Q: The target is a DegV family protein from Listeria, possibly a single domain of it: MSYSRKSEQQKKAFRRIDGLLAEAVENGQAQQAYIVHGNCYEKAETWKAELQVAHPHVDFKISYFGPVIATHLGAGSLALVWTIK

The starting minibinder is: QPLTPEQFAELARRPQMLIILPDGEVHEDGEPPSSLDRRFDELREAARRELARLLRERPADEDLREFAAALEAARSPTAWLVTLIAFEEYLRQ

This is the structural model for those sequences.
């Protein structure tokens, strides 16, 4: 699989999550959100910065997967979790 | 900075999580099976073994009992993973 296809898959994945989060914010279901990463803090920080611009009122925080989860999901994995306050 | 136990407990009551794998695959509960399903099965079993081991060492530890009960009660990969994230945070203390 070429780099081009993997990059498209990643962009598609981020767009999908962006849409779902935006809907949740509009419906009052996302007031606090956590970006959880597997050994990719810089990527998580970049994502947080972009999301914070798009959703200024959501409380975004970063956490990380411990070694058990990161081993099974893979380095470079990201999760977005949201809830109400 | 790590999530507090309270924040993880709140997430576990209403889990809404989406996961991006390193290859760009996305997991949502209720979606068709993916490569993540096998990894979830292995992860859940690994967590069960570790919780059982720790409970044998610390049978009165209420947090360990709660994690074990939550893992068994979970009906979705999102619920399982939120529980495991809280468990790993507990171990880091």
């Amino acid at each position: 699989m070429s780099y081009s296809r993997k990059s498209e898959q990643q962009k598609k994945a981020f767009r999908r999550i962006d849409g779902l989060l935006a809907e949740a914010v509009e419906n009052g279901q996302a007031q606090q959100a956590y970006i959880v990463h597997g050994n990719c803090y810089e990527k998580a920080e970049t994502w947080k910065a972009e999301l914070q611009v798009a959703h200024p009122h959501v409380d975004f925080k970063i956490s990380y997967f411990g070694p058990v989860i990161a081993t099974h999901l893979g380095a470079g994995s990201l999760a977005l979790v949201w809830t109400i306050k | 900075q790590p999530l507090t136990p309270e924040q993880f407990a709140e997430l576990a009551r209403r889990p809404q999580m989406l996961i991006i794998l390193p290859d760009g695959e996305v997991h949502e509960d209720g979606e068709p099976p993916s490569s993540l399903d096998r990894r979830f099965d292995e992860l859940r079993e690994a967590a069960r073994r570790e919780l059982a081991r720790l409970l044998r060492e610390r049978p009165a530890d209420e947090d360990l009992r709660e994690f074990a009960a939550a893992l068994e009660a979970a009906r979705s990969p999102t619920a399982w993973l939120v529980t495991l994230i809280a468990f790993e945070e507990y171990l880091r203390q």

A: All structures and outcomes here are computed, and none has been checked by experiment.

Q: The first mutant is R39Y, in the binder's second helix, where arginine rests against target H72. What happens?

A: It underperforms the starting design in silico. No reliable pose emerges, so contacts cannot tell us why.

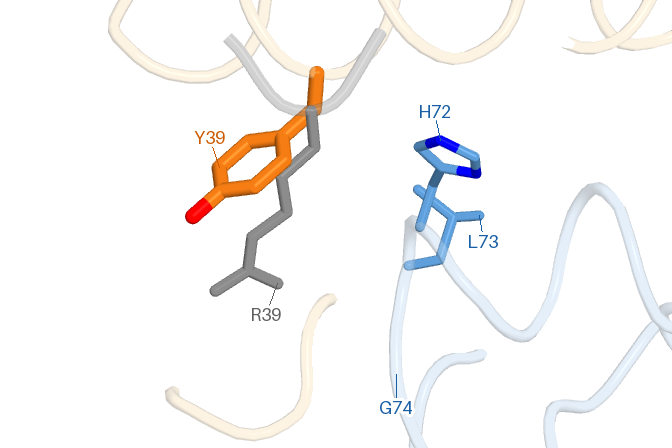
R39Y near target H72, L73 and G74, with the old side chain gray, the new one orange and target residues blue. These views use one predicted model apiece and draw its polar contacts as dashes; the description keeps to bonds found in a majority of the models.

Q: Binder E89, in the fourth helix, has no consistent contact with the target. What does E89Q do?

A: Predicted affinity rises sharply, and this becomes the working design. Glutamine hydrogen-bonds to target S63 and the backbone of Y64, and lies against Y64. Its neutral amide can donate hydrogen bonds, unlike glutamate's carboxylate, which probably suits this strand. Binder Q1 and E10 also gain backbone bonds, to target S63 and T83.

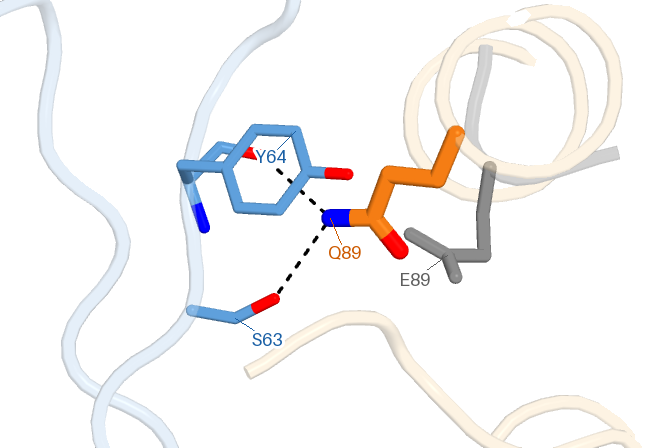
E89Q with target S63 and Y64.

Q: And A47I, at a second-helix position that makes no lasting target contact?

A: It is a far poorer predicted binder than the working design. Isoleucine reaches target V68, but binder E10 and R14 lose their backbone bonds to target T83. The added bulk may shift how the binder sits.

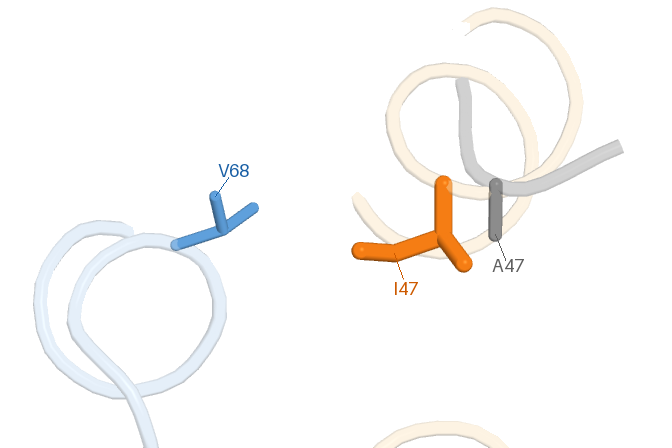
A47I with target V68.

Q: Binder L43, a turn earlier, leans on target H72. How does L43A fare?

A: The modelled interaction gets weaker. Alanine still touches H72, so the contacts explain little, though a methyl group presumably buries less surface.

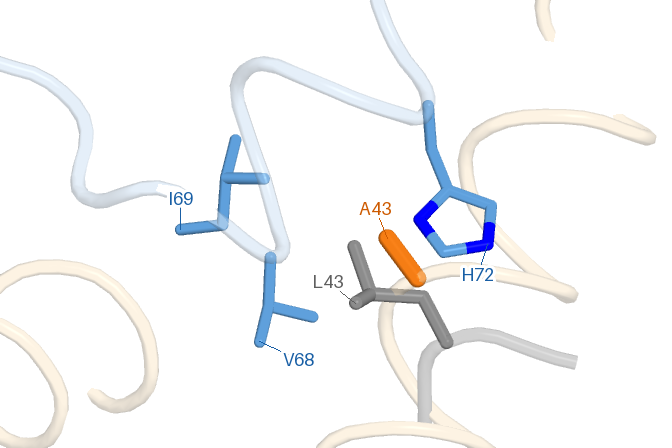
L43A with target V68, I69 and H72.

Q: In the binder's first strand, M17 lies against target A79 and V81. What about M17W?

A: Predicted affinity falls steeply. Tryptophan keeps V81 but loses A79, and the backbone bonds to target T83 disappear. The rigid rings may be too large for this spot.

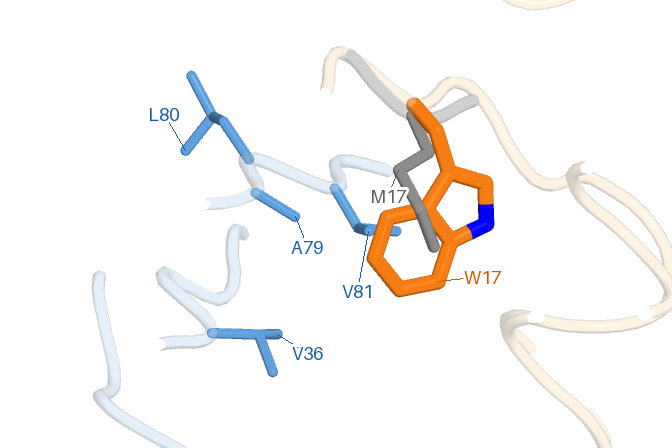
M17W with target V36, A79, L80 and V81.

Q: Q7V changes a first-helix residue that touches target Y34. What is the result?

A: It is inferior by the score. Valine still meets Y34, but binder P2 loses target Y64 and binder L11 loses target W82. A branched side chain less suited to helices may unsettle this end of the binder.

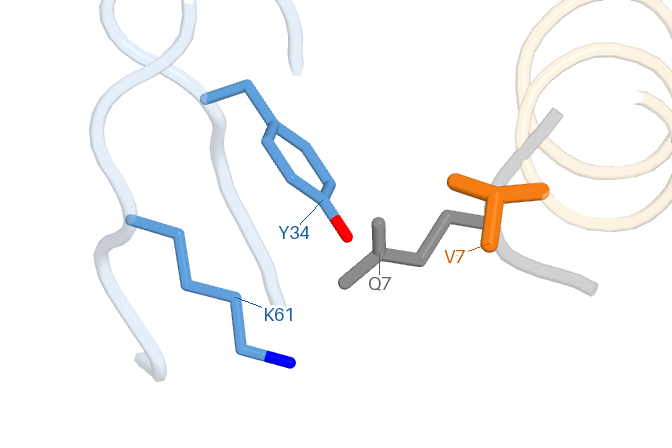
Q7V with target Y34 and K61.

Q: Next is F40V, in the second helix, where phenylalanine contacts target L73.

A: The mutant is a poorer predicted binder. Valine makes no dependable target contact, probably because it is too short to reach that hydrophobic side chain.

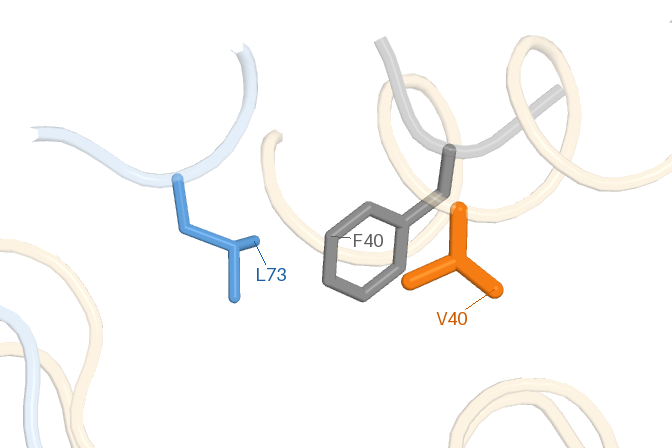
F40V with target L73.

Q: What if binder M17, over target A79 and V81, is changed to phenylalanine in M17F?

A: It underperforms by a wide margin. Both contacts remain, yet backbone bonds to target T83 and I84 are lost. With both aromatics faring badly, the site seems to prefer methionine's slim, flexible chain.

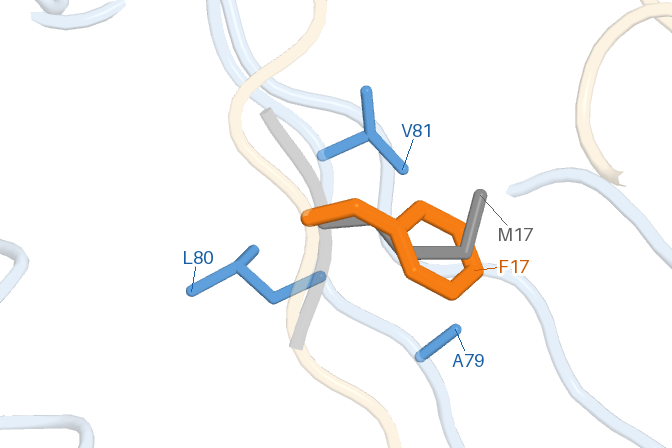
M17F with target A79, L80 and V81.

Q: Now E10D/L11Y/L84F. In the binder's first helix, E10 makes a backbone bond to target T83, and L11 nestles among target Y34, V81, W82 and T83. Binder L84, in the fourth helix, grazes target I69.

A: The modelled interaction gets much weaker. Aspartate only brushes T83, tyrosine keeps leucine's partners and adds a hydrogen bond to target Q32, and phenylalanine covers target V68 and I69. Binder Q1, P2 and R14 lose contacts, suggesting a disturbed fit, but this mutant cannot pin that on any one change.

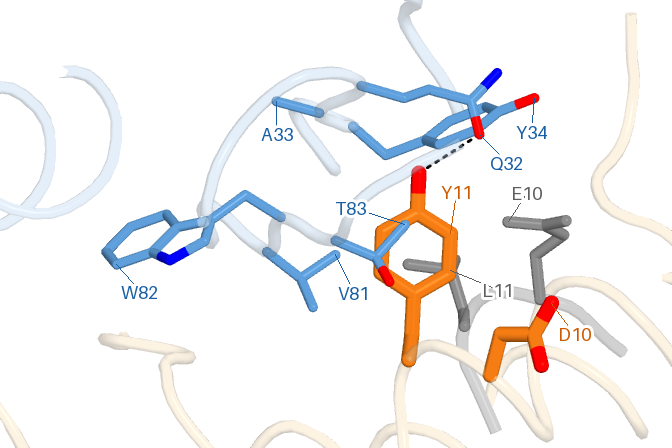
L11Y and E10D with target Q32, A33, Y34, V81, W82 and T83.

Q: What does L11F do alone, at that same position among target Y34, V81, W82 and T83?

A: It is far inferior by the score. The ring touches the same residues, but binder R14 loses its backbone bonds to target T83 and I84. As with tyrosine, an aromatic may wedge the neighbouring backbone away.

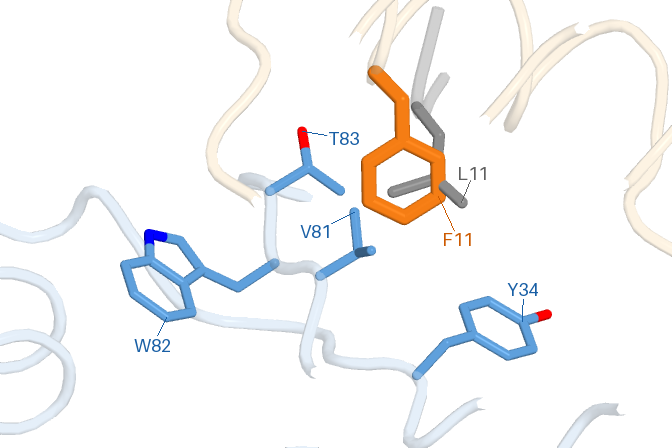
L11F with target Y34, V81, W82 and T83.

Q: Binder Q16, in the first strand, pairs its backbone with target W82 and touches W82 and I84. How about Q16V?

A: It outperforms the working design in silico and takes its place. The contacts are unchanged, so they do not explain the gain. Valine favors strands and is nonpolar, which plausibly suits these two hydrophobic neighbours.

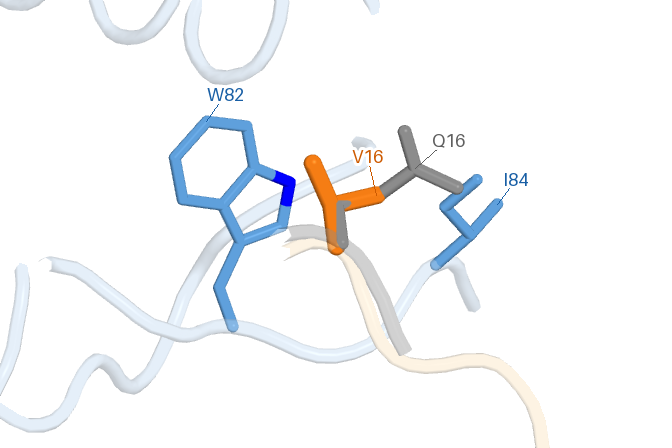
Q16V with target W82 and I84.

Q: Binder P22, in a loop, rests on target G74 and S77 and makes a backbone bond to target Q10. What does P22N give?

A: A large drop in predicted affinity. Asparagine only skims target Q10, A75 and G76. Proline's ring probably both fixes the loop's shape and fits this surface of small residues.

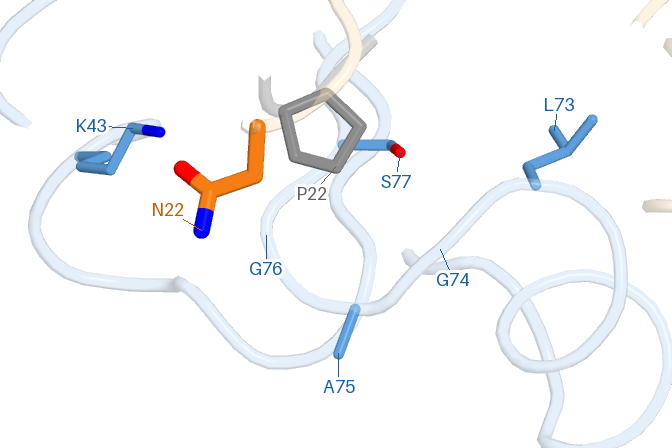
P22N with target K43, L73, G74, A75, G76 and S77.

Q: Binder V16 now touches target W82 and I84. What happens with V16T?

A: The modelled interaction weakens greatly. Threonine keeps the backbone bond and contact with W82 but loses I84. Its shape resembles valine's, so the polar hydroxyl is the likely cause.

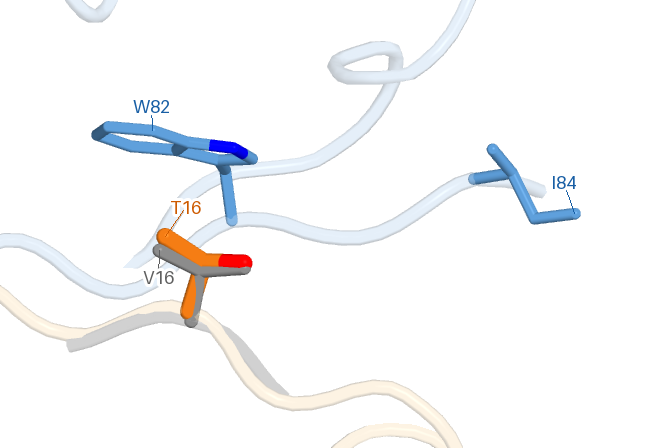
V16T with target W82 and I84.

Q: And V16A, replacing the same valine beside target W82 and I84?

A: This too is a much poorer predicted binder. Alanine retains W82 and misses I84. The position appears to need reach as well as nonpolar character.

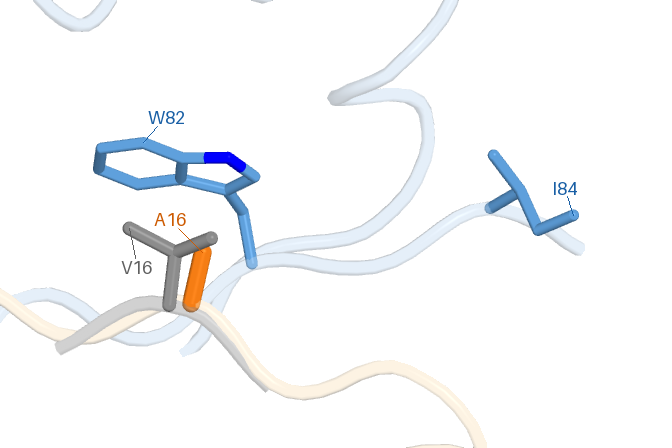
V16A with target W82 and I84.

Q: Binder Q89 hydrogen-bonds to target S63 and the Y64 backbone, and lies against Y64. What about Q89L?

A: It underperforms heavily in silico. Leucine still touches Y64 but forms neither bond. Together with the glutamate result, this suggests the amide matters, beyond merely being uncharged.

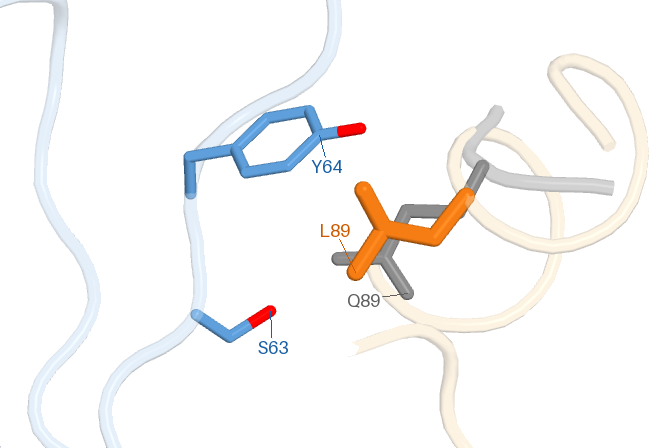
Q89L with target S63 and Y64.

Q: G24V alters the binder's second strand, where glycine lightly brushes target Q9, Q10 and A13. How does it compare?

A: It is inferior by the score, and by a lot. Valine presses on Q10, while binder P22 loses its backbone bond to that residue. There may be little room for a side chain here.

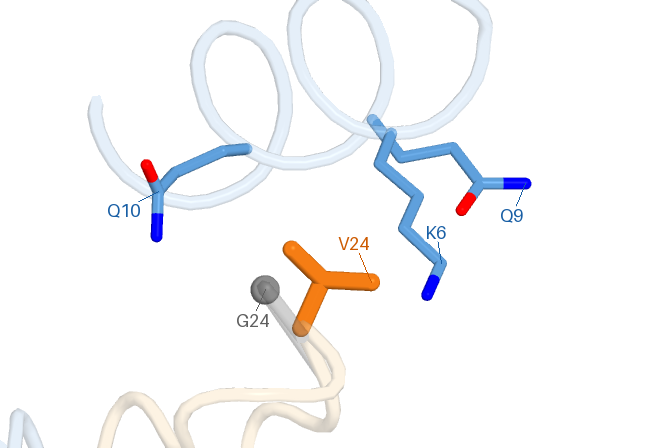
G24V with target K6, Q9 and Q10.

Q: Consider V26M/E42D/L54A. Binder V26, in the second strand, touches target A13, while E42 and L54, in the second helix, have no regular target contact.

A: Predicted affinity rises, and the changes are kept. Methionine spans target A13, R16 and I17, aspartate grazes target H72, and alanine stays out of contact. Wider coverage of the target helix by methionine could explain it, but no mutant separates the three changes.

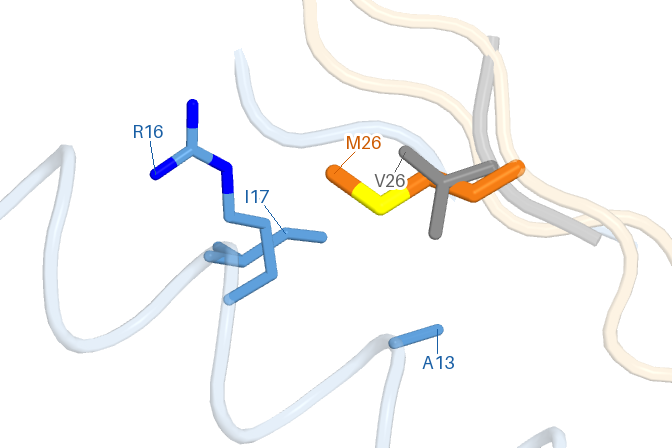
V26M with target A13, R16 and I17.

Q: Which design is best overall?

A: That last mutant, which carries Q16V/V26M/E42D/L54A/E89Q. It has a confidently modelled interface and far outperforms the start in silico.

Its sequence is: QPLTPEQFAELARRPVMLIILPDGEMHEDGEPPSSLDRRFDDLREAARRELARALRERPADEDLREFAAALEAARSPTAWLVTLIAFEQYLRQ

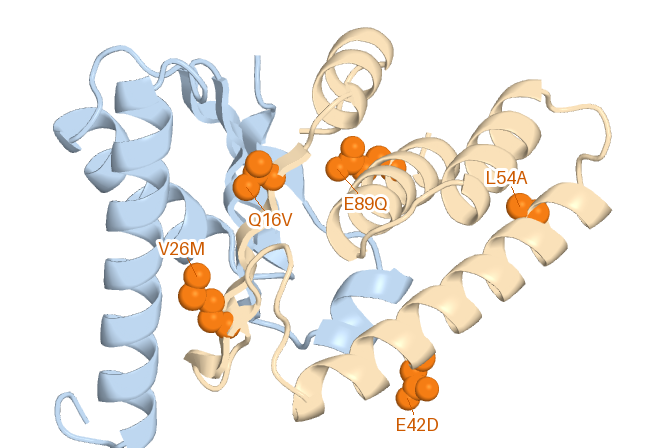
The final complex, with the target pale blue, the binder pale orange and side chains that differ from the start as orange spheres.

Q: What does this target want from a binder?

A: The predictions favor a strand that pairs with target L78, L80 and W82 through binder positions 20, 18 and 16. They prefer valine at 16, against target W82 and I84, and leucine at 11 and methionine at 17 over aromatics. Binder L18 and I20 cover the hydrophobic face of the target helix around I17, though neither is varied here. Methionine at 26 extends that cover, with its own contribution uncertain.

On the binder's helices, they favor a glutamine amide at 89 for target S63 and Y64, with R39, F40 and L43 against target H72 and L73. Binder Q7, P22 and G24 are best left in place.

They disfavor extra bulk at binder positions 11, 17, 24 and 47, smaller side chains at 40 and 43, and a polar or tiny residue at 16. Many mutants with lower predicted affinity lose the backbone bonds to target T83 and I84, so an added contact that costs those bonds is probably a poor trade.